# Mutating a nanobody against a Fictibacillus HPr domain-containing protein

The target is an HPr domain-containing protein from Fictibacillus.

Target sequence, possibly a single domain: MKNISSRSYSANGKITAAKAMSILKTAHKYKNKVFISREGMTLPAQQLASLVSFFLTLKEGESFLVIAEGRDADAFLDHLHHQFQ

Starting nanobody, numbered sequentially along the chain: QVQLVESGGGLVQAGGSLRLSCAASGSLGSIVIMGWYRQAPGKERELVAAILNNGYTLYADSVKGRFTISRDNAKNTVYLQMNSLKPEDTAVYYCNFQTYDGRRKVGPNDKYWGKGTPVTVSS

The predicted pose of the binder on its target:
Amino acid sequence: MKNISSRSYSANGKITAAKAMSILKTAHKYKNKVFISREGMTLPAQQLASLVSFFLTLKEGESFLVIAEGRDADAFLDHLHHQFQ
Amino acid sequence: QVQLVESGGGLVQAGGSLRLSCAASGSLGSIVIMGWYRQAPGKERELVAAILNNGYTLYADSVKGRFTISRDNAKNTVYLQMNSLKPEDTAVYYCNFQTYDGRRKVGPNDKYWGKGTPVTVSS
């Protein structure tokens, strides 16, 4: 069953290019369309450069959204939890 | 408490059209996803269409080209224009809003569901 879901995450600690790459690889594995959102601005999360640029503008402790559409969207979002602990 | 109110459902002949509306009563945080789901008897609820706060739209393959989702941000309202209806579109249609609360830094976002509006498409 395809759905669309979202989850909030915190930018505690530095979010590196390696973490951004892991997000993309995980999204590919789950075959989800992924968007990242901050302060009402929502962008596709399909390219590493876009993710890195997004994360470089986050303040310490600032929250952001990941939106996922696909068969296993909730599982993908739960899996990302470990990426941002 | 926030309630979502659907309207516009009903009985229509195959090939006809309906426009569904869904509005929130009460105050919501930032709405990031507005969507329509449907559930036919004996089947699981399925995503029909969604619109994100950046205007990006998503459609189930079964409705592409026939259904159009849109939103009115000033009224916190989502619409589903349903054209070229088929008997297999018969279902209860539910709207769903997902919101972002800046006070919550981690966790699933709040999801709000309407009570549903029945749509019957006769052959």

All structures and binding outcomes here are computed predictions, not experimental measurements.

## 1. L52S and G107L

The L52S and G107L variant is predicted to be strongly detrimental. In the starting binder, CDR2 Leu52 lies against target Phe35 and Ile67, and CDR3 Gly107 shares a backbone hydrogen bond with target Ser8. The variant cannot be placed reliably, so lost hydrophobic packing and a crowded loop are only guesses. The starting sequence remains the working design.

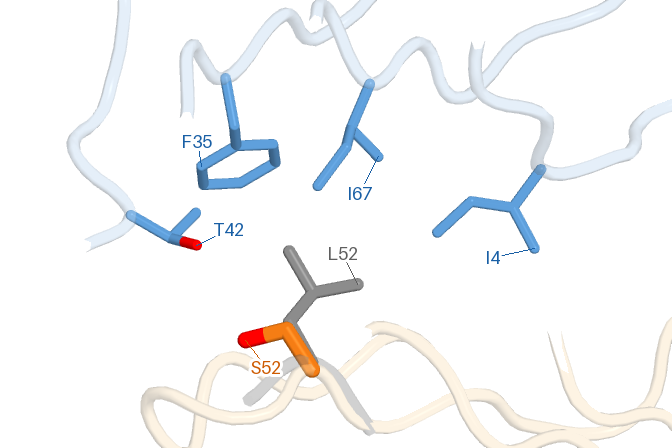
L52S, overlaid on the earlier pose near target Phe35 and Ile67, with the old side chain gray, the new orange and target residues blue. These views use one predicted model apiece and draw its polar contacts as dashes; the text goes by what most predictions agree on, which may be fewer bonds.

## 2. I33P and Y100P

For I33P with Y100P, predicted binding is steady. In CDR1, Pro33 keeps target Ile4 but loses Ile67; in CDR3, Pro100 keeps target Leu65 but loses a hydrogen bond to Ser63. Binder Val32 may compensate by reaching target Ser6 and Ile67. Neither mutation is kept.

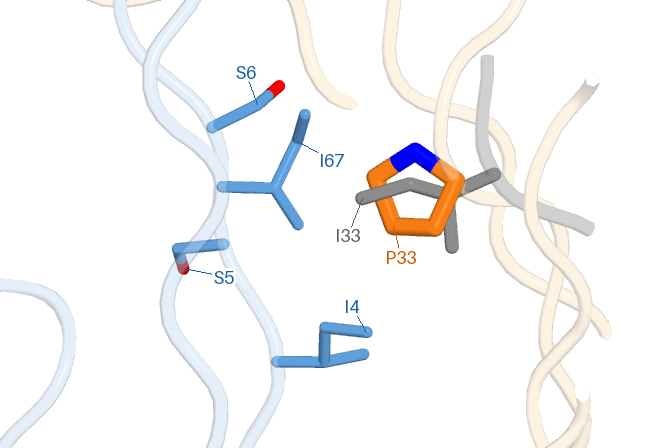
I33P beside target Ile4, Ser6 and Ile67.

## 3. A50D and V106Y

With A50D and V106Y, predicted binding weakens, and both are dropped. CDR3 Tyr106 gains packing against target Ser10 and His81 and a hydrogen bond to Asn12. CDR2 Asp50, however, puts a charge against hydrophobic target Ile4, where alanine sat, which may outweigh those gains.

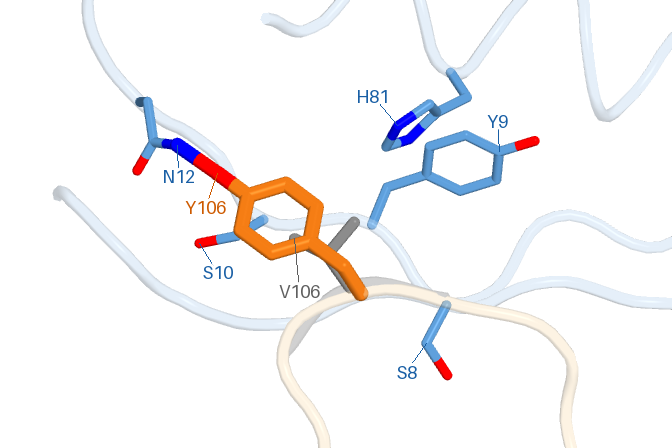
V106Y near target Ser10, Asn12 and His81.

## 4. K105S and N109P

Introduced together, K105S and N109P have little predicted effect and are not kept. In CDR3, position 105 trades backbone hydrogen bonds with target Tyr9 and Ser10 for one to Ser8. Pro109 gives up asparagine's hydrogen bonds to target Ser6 and Ser8, suggesting that these are dispensable.

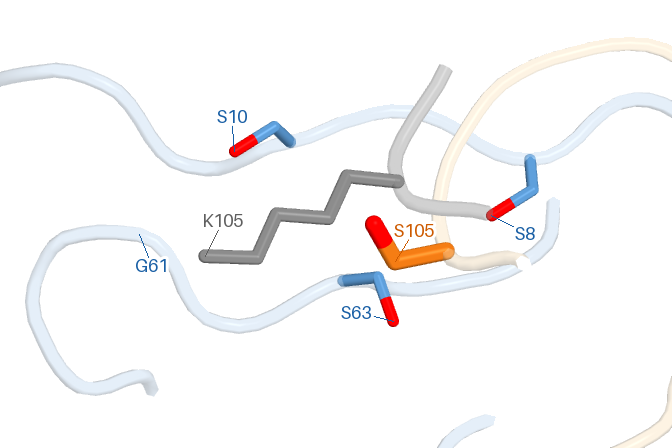
K105S near target Ser8, Ser10 and Ser63.

## 5. Y56F and N109F

The Y56F and N109F variant is computed to be detrimental and is set aside. CDR2 Phe56 retains target Phe35 and adds Pro44. Phe109 replaces hydrogen bonds with packing against target Ser6 and Leu65; its bulky ring may sit poorly beside the serine-rich strand.

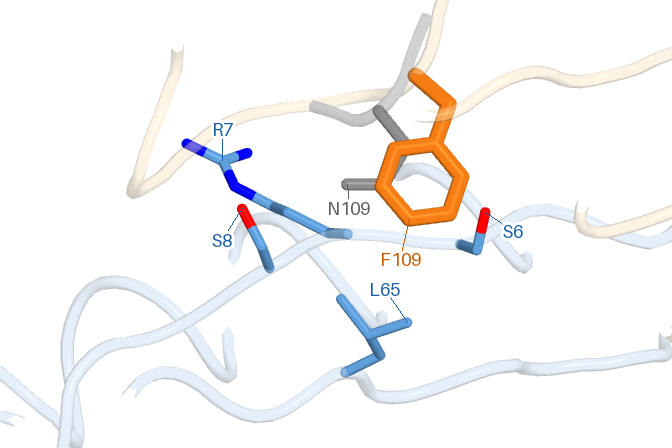
N109F beside target Ser6, Ser8 and Leu65.

## 6. L58I and G107Y

For L58I with G107Y, modelled binding is about level. CDR2 Ile58 meets target Ile4 and Glu69, as leucine does. Tyr107 loses the backbone bond to target Ser8, perhaps offset by a new salt bridge between binder Asp61 and target Lys2. The working design stands.

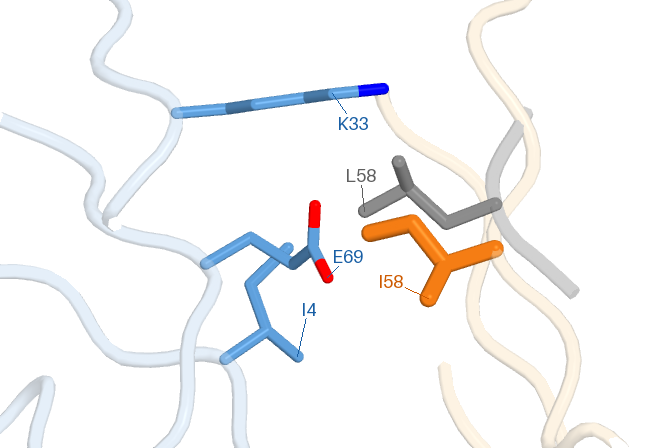
L58I among target Ile4, Lys33 and Glu69.

## 7. G102R and V106E

With G102R and V106E, predicted binding improves, and both CDR3 mutations enter the working design. Where Val106 only grazes the surface, Glu106 rests against target Tyr9 and Ser10. Arg102 just brushes target Glu39, while binder Asn109 gains a backbone bond with target Ser6. The loop may be better seated, though neither mutation can be credited alone.

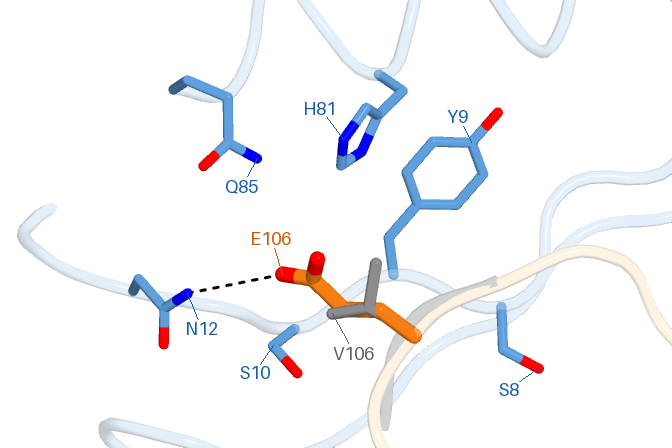
V106E near target Tyr9, Ser10 and His81.

## 8. L58M and G107T

In this binder, L58M and G107T are predicted to impair binding severely, and are discarded. Met58 adds target Ile4 and Phe35 to leucine's contact with Glu69, and Thr107 preserves the backbone bond with target Ser8. These contacts do not explain the loss.

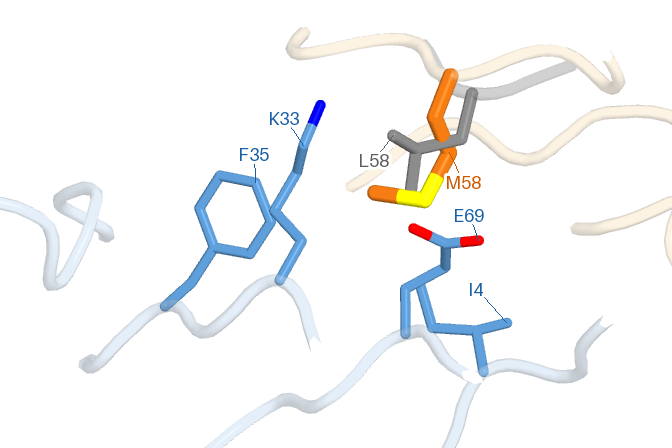
L58M among target Ile4, Phe35 and Glu69.

## 9. R102T and R104I

The R102T and R104I variant is predicted to be inconsequential and is not kept. Thr102 loses the glancing contact with target Glu39, and Ile104, like the arginine it replaces, only skims the target near Ser63. Both CDR3 side chains appear peripheral here.

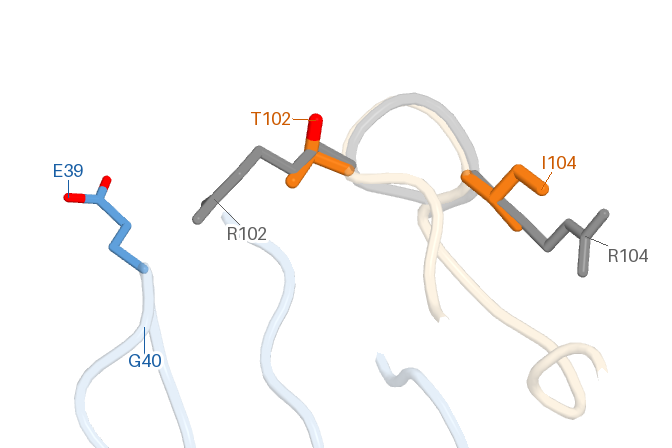
R102T and R104I with target Glu39 and Gly40.

## 10. N53T and Y56T

For N53T with Y56T, predicted binding is steady, leaving the working design unchanged. CDR2 Thr53 loses the hydrogen bond to target Thr42, while Thr56 still contacts target Phe35. Neither that bond nor a ring at position 56 seems essential.

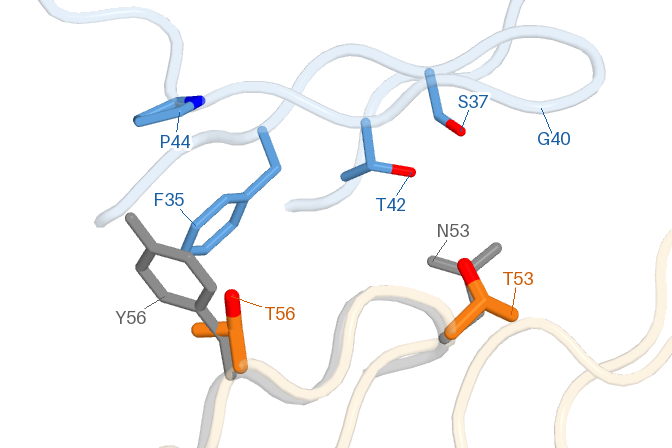
N53T and Y56T near target Phe35, Thr42 and Pro44.

## 11. E106T and N109K

With E106T and N109K, modelled binding weakens, and both are dropped. Position 106 shifts from target Tyr9 and Ser10 to Arg7 and Ser8. Lys109 loses asparagine's hold on target Ser6 and Ser8, and binder Gly107 loses its backbone bond, suggesting that CDR3 has slipped along the strand.

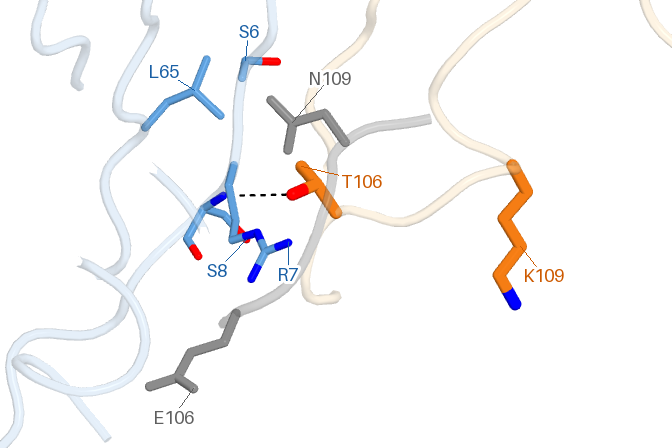
E106T and N109K near target Ser6, Arg7 and Ser8, with the old binder overlaid on the new pose.

## 12. E106H and K111Q

Introduced together, E106H and K111Q are expected to impair binding and are not kept. His106 retains target Ser10 but loses Tyr9. In CDR3, Lys111 hydrogen-bonds to target Ser5 and forms a salt bridge with Asp74; neutral glutamine does neither. Either mutation could be responsible.

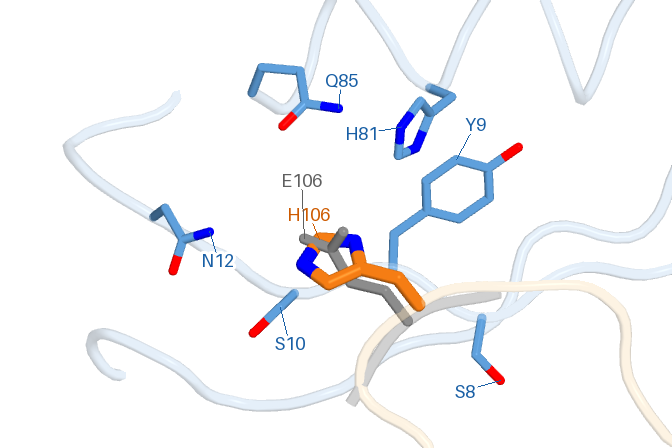
E106H near target Tyr9, Ser10 and His81.

## 13. N53D and Y100N

The N53D and Y100N variant is predicted to be detrimental and is set aside. Asp53 keeps the hydrogen bond to target Thr42, while Asn100 exchanges packing against target Leu65 for a hydrogen bond to Ser8. Losing hydrophobic contact, which Pro100 preserved, is a plausible cause, although the new charge may contribute.

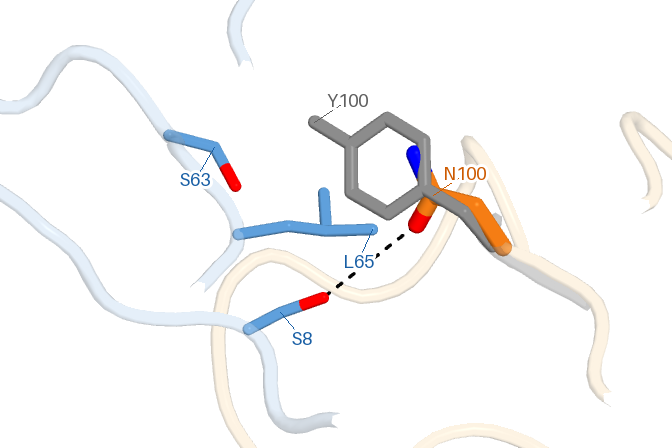
Y100N beside target Ser8, Ser63 and Leu65.

## 14. N53L and K111F

For N53L with K111F, predicted binding is much lower, and both are discarded. Leu53 moves from target Thr42 to Gly40, and binder Asn54 also loses its hydrogen bond to target Thr42. Phe111 gives up target Ser5 and Asp74. Removing polar contacts from two loops at once may explain the large drop.

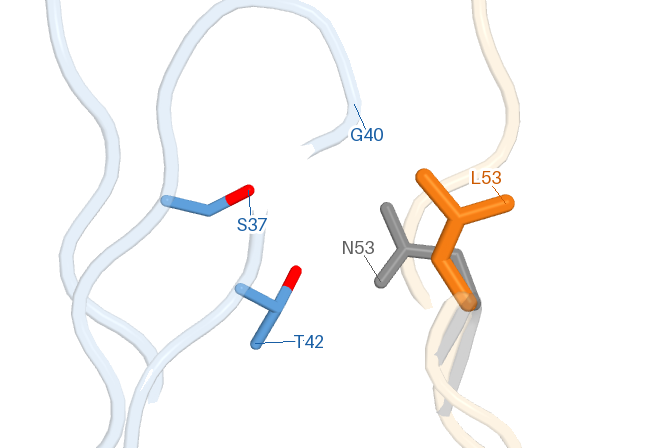
N53L near target Ser37, Gly40 and Thr42.

## 15. N54A and N109G

With N54A and N109G, predicted binding improves, and both join the working design. CDR2 Ala54 still lies against target Thr42, and Gly109 keeps the backbone bond with target Ser6, although both shed side-chain hydrogen bonds. Framework Leu47 now reaches target Glu69, and binder Tyr56 reaches target Thr42. Smaller residues may let the surfaces settle together.

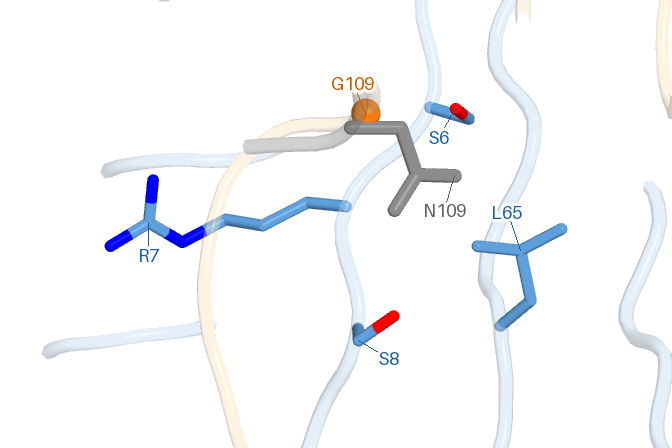
N109G beside target Ser6, Arg7 and Ser8.

## 16. Y56F and G109S

In this binder, Y56F and G109S have little predicted effect and are not kept. Phe56 preserves tyrosine's contacts with target Phe35, Thr42 and Pro44, so the hydroxyl seems unnecessary. Ser109 keeps the backbone bond with target Ser6 and adds a side-chain bond, without evident benefit.

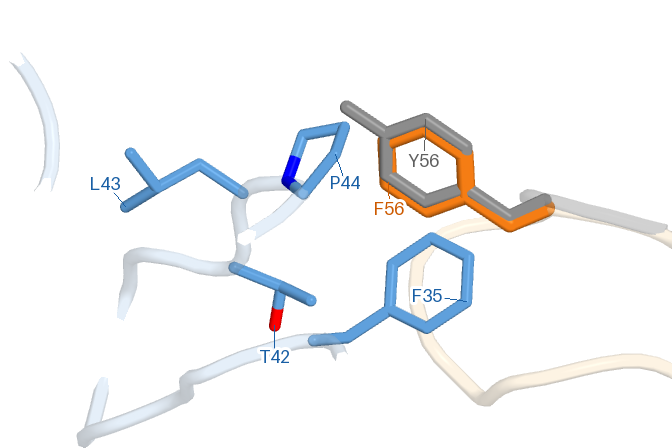
Y56F among target Phe35, Thr42 and Pro44.

## 17. Q98F and R102A

The Q98F and R102A variant is computed to be strongly detrimental and is dropped. CDR3 Phe98 touches target Ser5 but cannot reproduce glutamine's hydrogen bond to the Ile4 backbone. Framework Tyr37 and Leu47 lose bonds to target Asn3 and Lys2, respectively. Ala102 also removes the salt bridge that Arg102 now makes with target Glu39, so the causes cannot be separated.

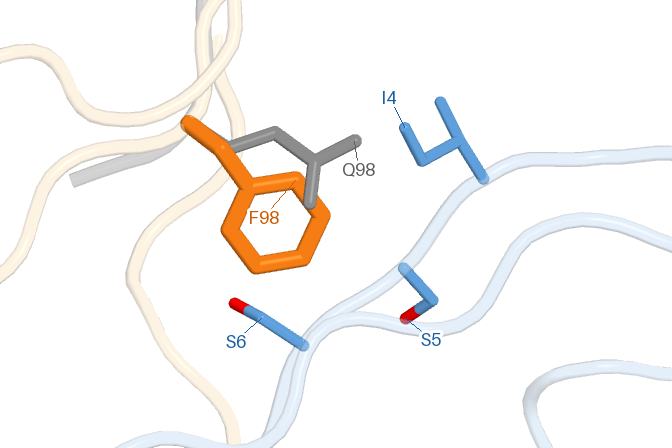
Q98F beside target Ile4, Ser5 and Ser6.

## 18. L58W and Q98F

For L58W with Q98F, predicted binding is much lower, and the working design stands. Trp58 keeps target Glu69 but loses Phe35. Phe98 again loses the bond to target Ile4, and binder Tyr37 its bond to target Asn3. The repetition casts suspicion on Q98F without isolating it.

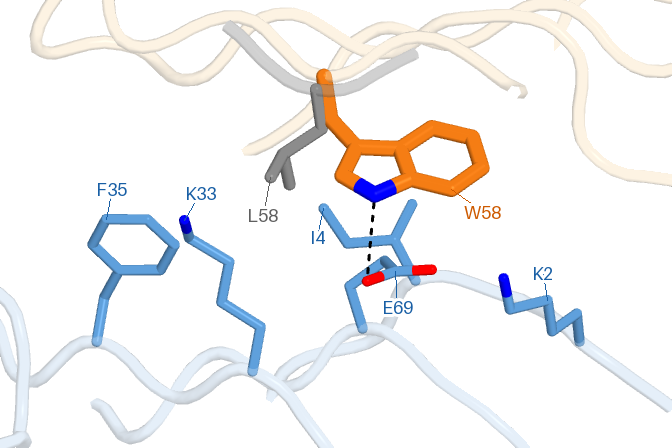
L58W among target Lys33, Phe35 and Glu69.

## 19. G107R and P108E

With G107R and P108E, modelled binding weakens, and neither is kept. Arg107 retains the backbone bond with target Ser8, and Glu108 turns proline's faint contact with target Arg7 into a salt bridge. However, binder Lys105 and Glu106 lose target Ser63 and Ser10, respectively. Replacing the glycine and proline may disturb the loop's shape.

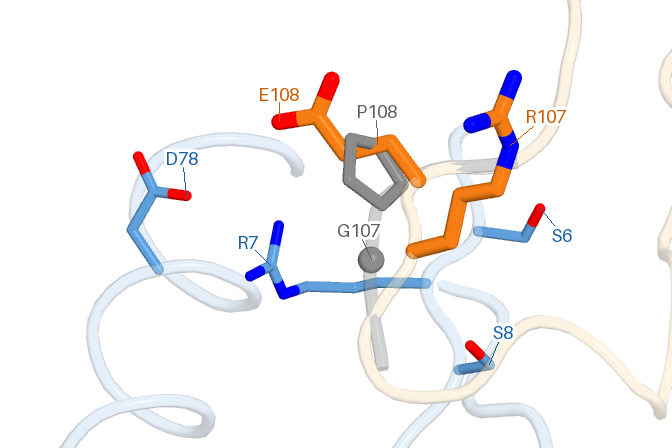
G107R and P108E near target Arg7, Ser8 and Asp78.

## The final design

Variant 15 is the best overall. It carries N54A, G102R, V106E and N109G, has a confidently modelled interface, and is predicted to bind far better than the starting nanobody.

Final sequence: QVQLVESGGGLVQAGGSLRLSCAASGSLGSIVIMGWYRQAPGKERELVAAILNAGYTLYADSVKGRFTISRDNAKNTVYLQMNSLKPEDTAVYYCNFQTYDRRRKEGPGDKYWGKGTPVTVSS

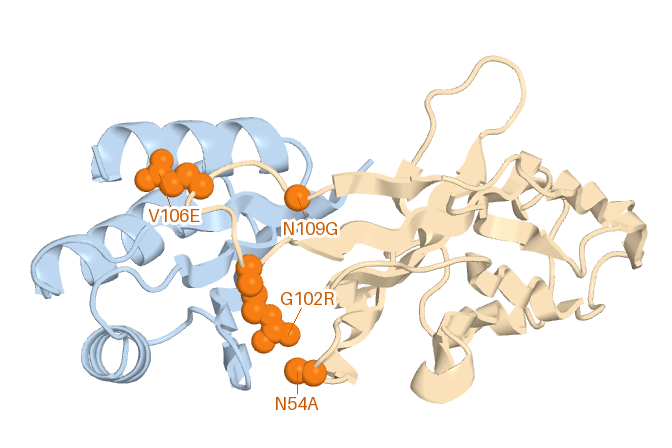
The final complex, with the target pale blue, the binder pale orange and the mutated side chains as orange spheres.

## What this target wants

The predictions favor a binder that follows the target's N-terminal strand with hydrogen bonds. Binder Leu47, Gly109 and Gly107 pair backbone to backbone with target Lys2, Ser6 and Ser8, while binder Tyr37 and Gln98 offer polar side chains to the backbone of target Ile4. Alongside, hydrophobic or aromatic binder residues at 32, 33, 47, 50, 52, 56, 58 and 100 cover target Ile4, Phe35, Leu65 and Ile67.

They also favor small residues at binder positions 54 and 109, glutamate at 106 against target Tyr9 and Ser10, and lysine at 111 near target Ser5. Binder Arg102 can pair with target Glu39, though its own contribution is uncertain.

Changes to avoid in the binder include a charge at 50, phenylalanine at 98, asparagine at 100, methionine or tryptophan at 58, large side chains at 109, and loss of Lys111. Replacing Gly107 is risky, although one tyrosine variant holds level. Because every variant carries two mutations, these preferences are inferences about individual positions.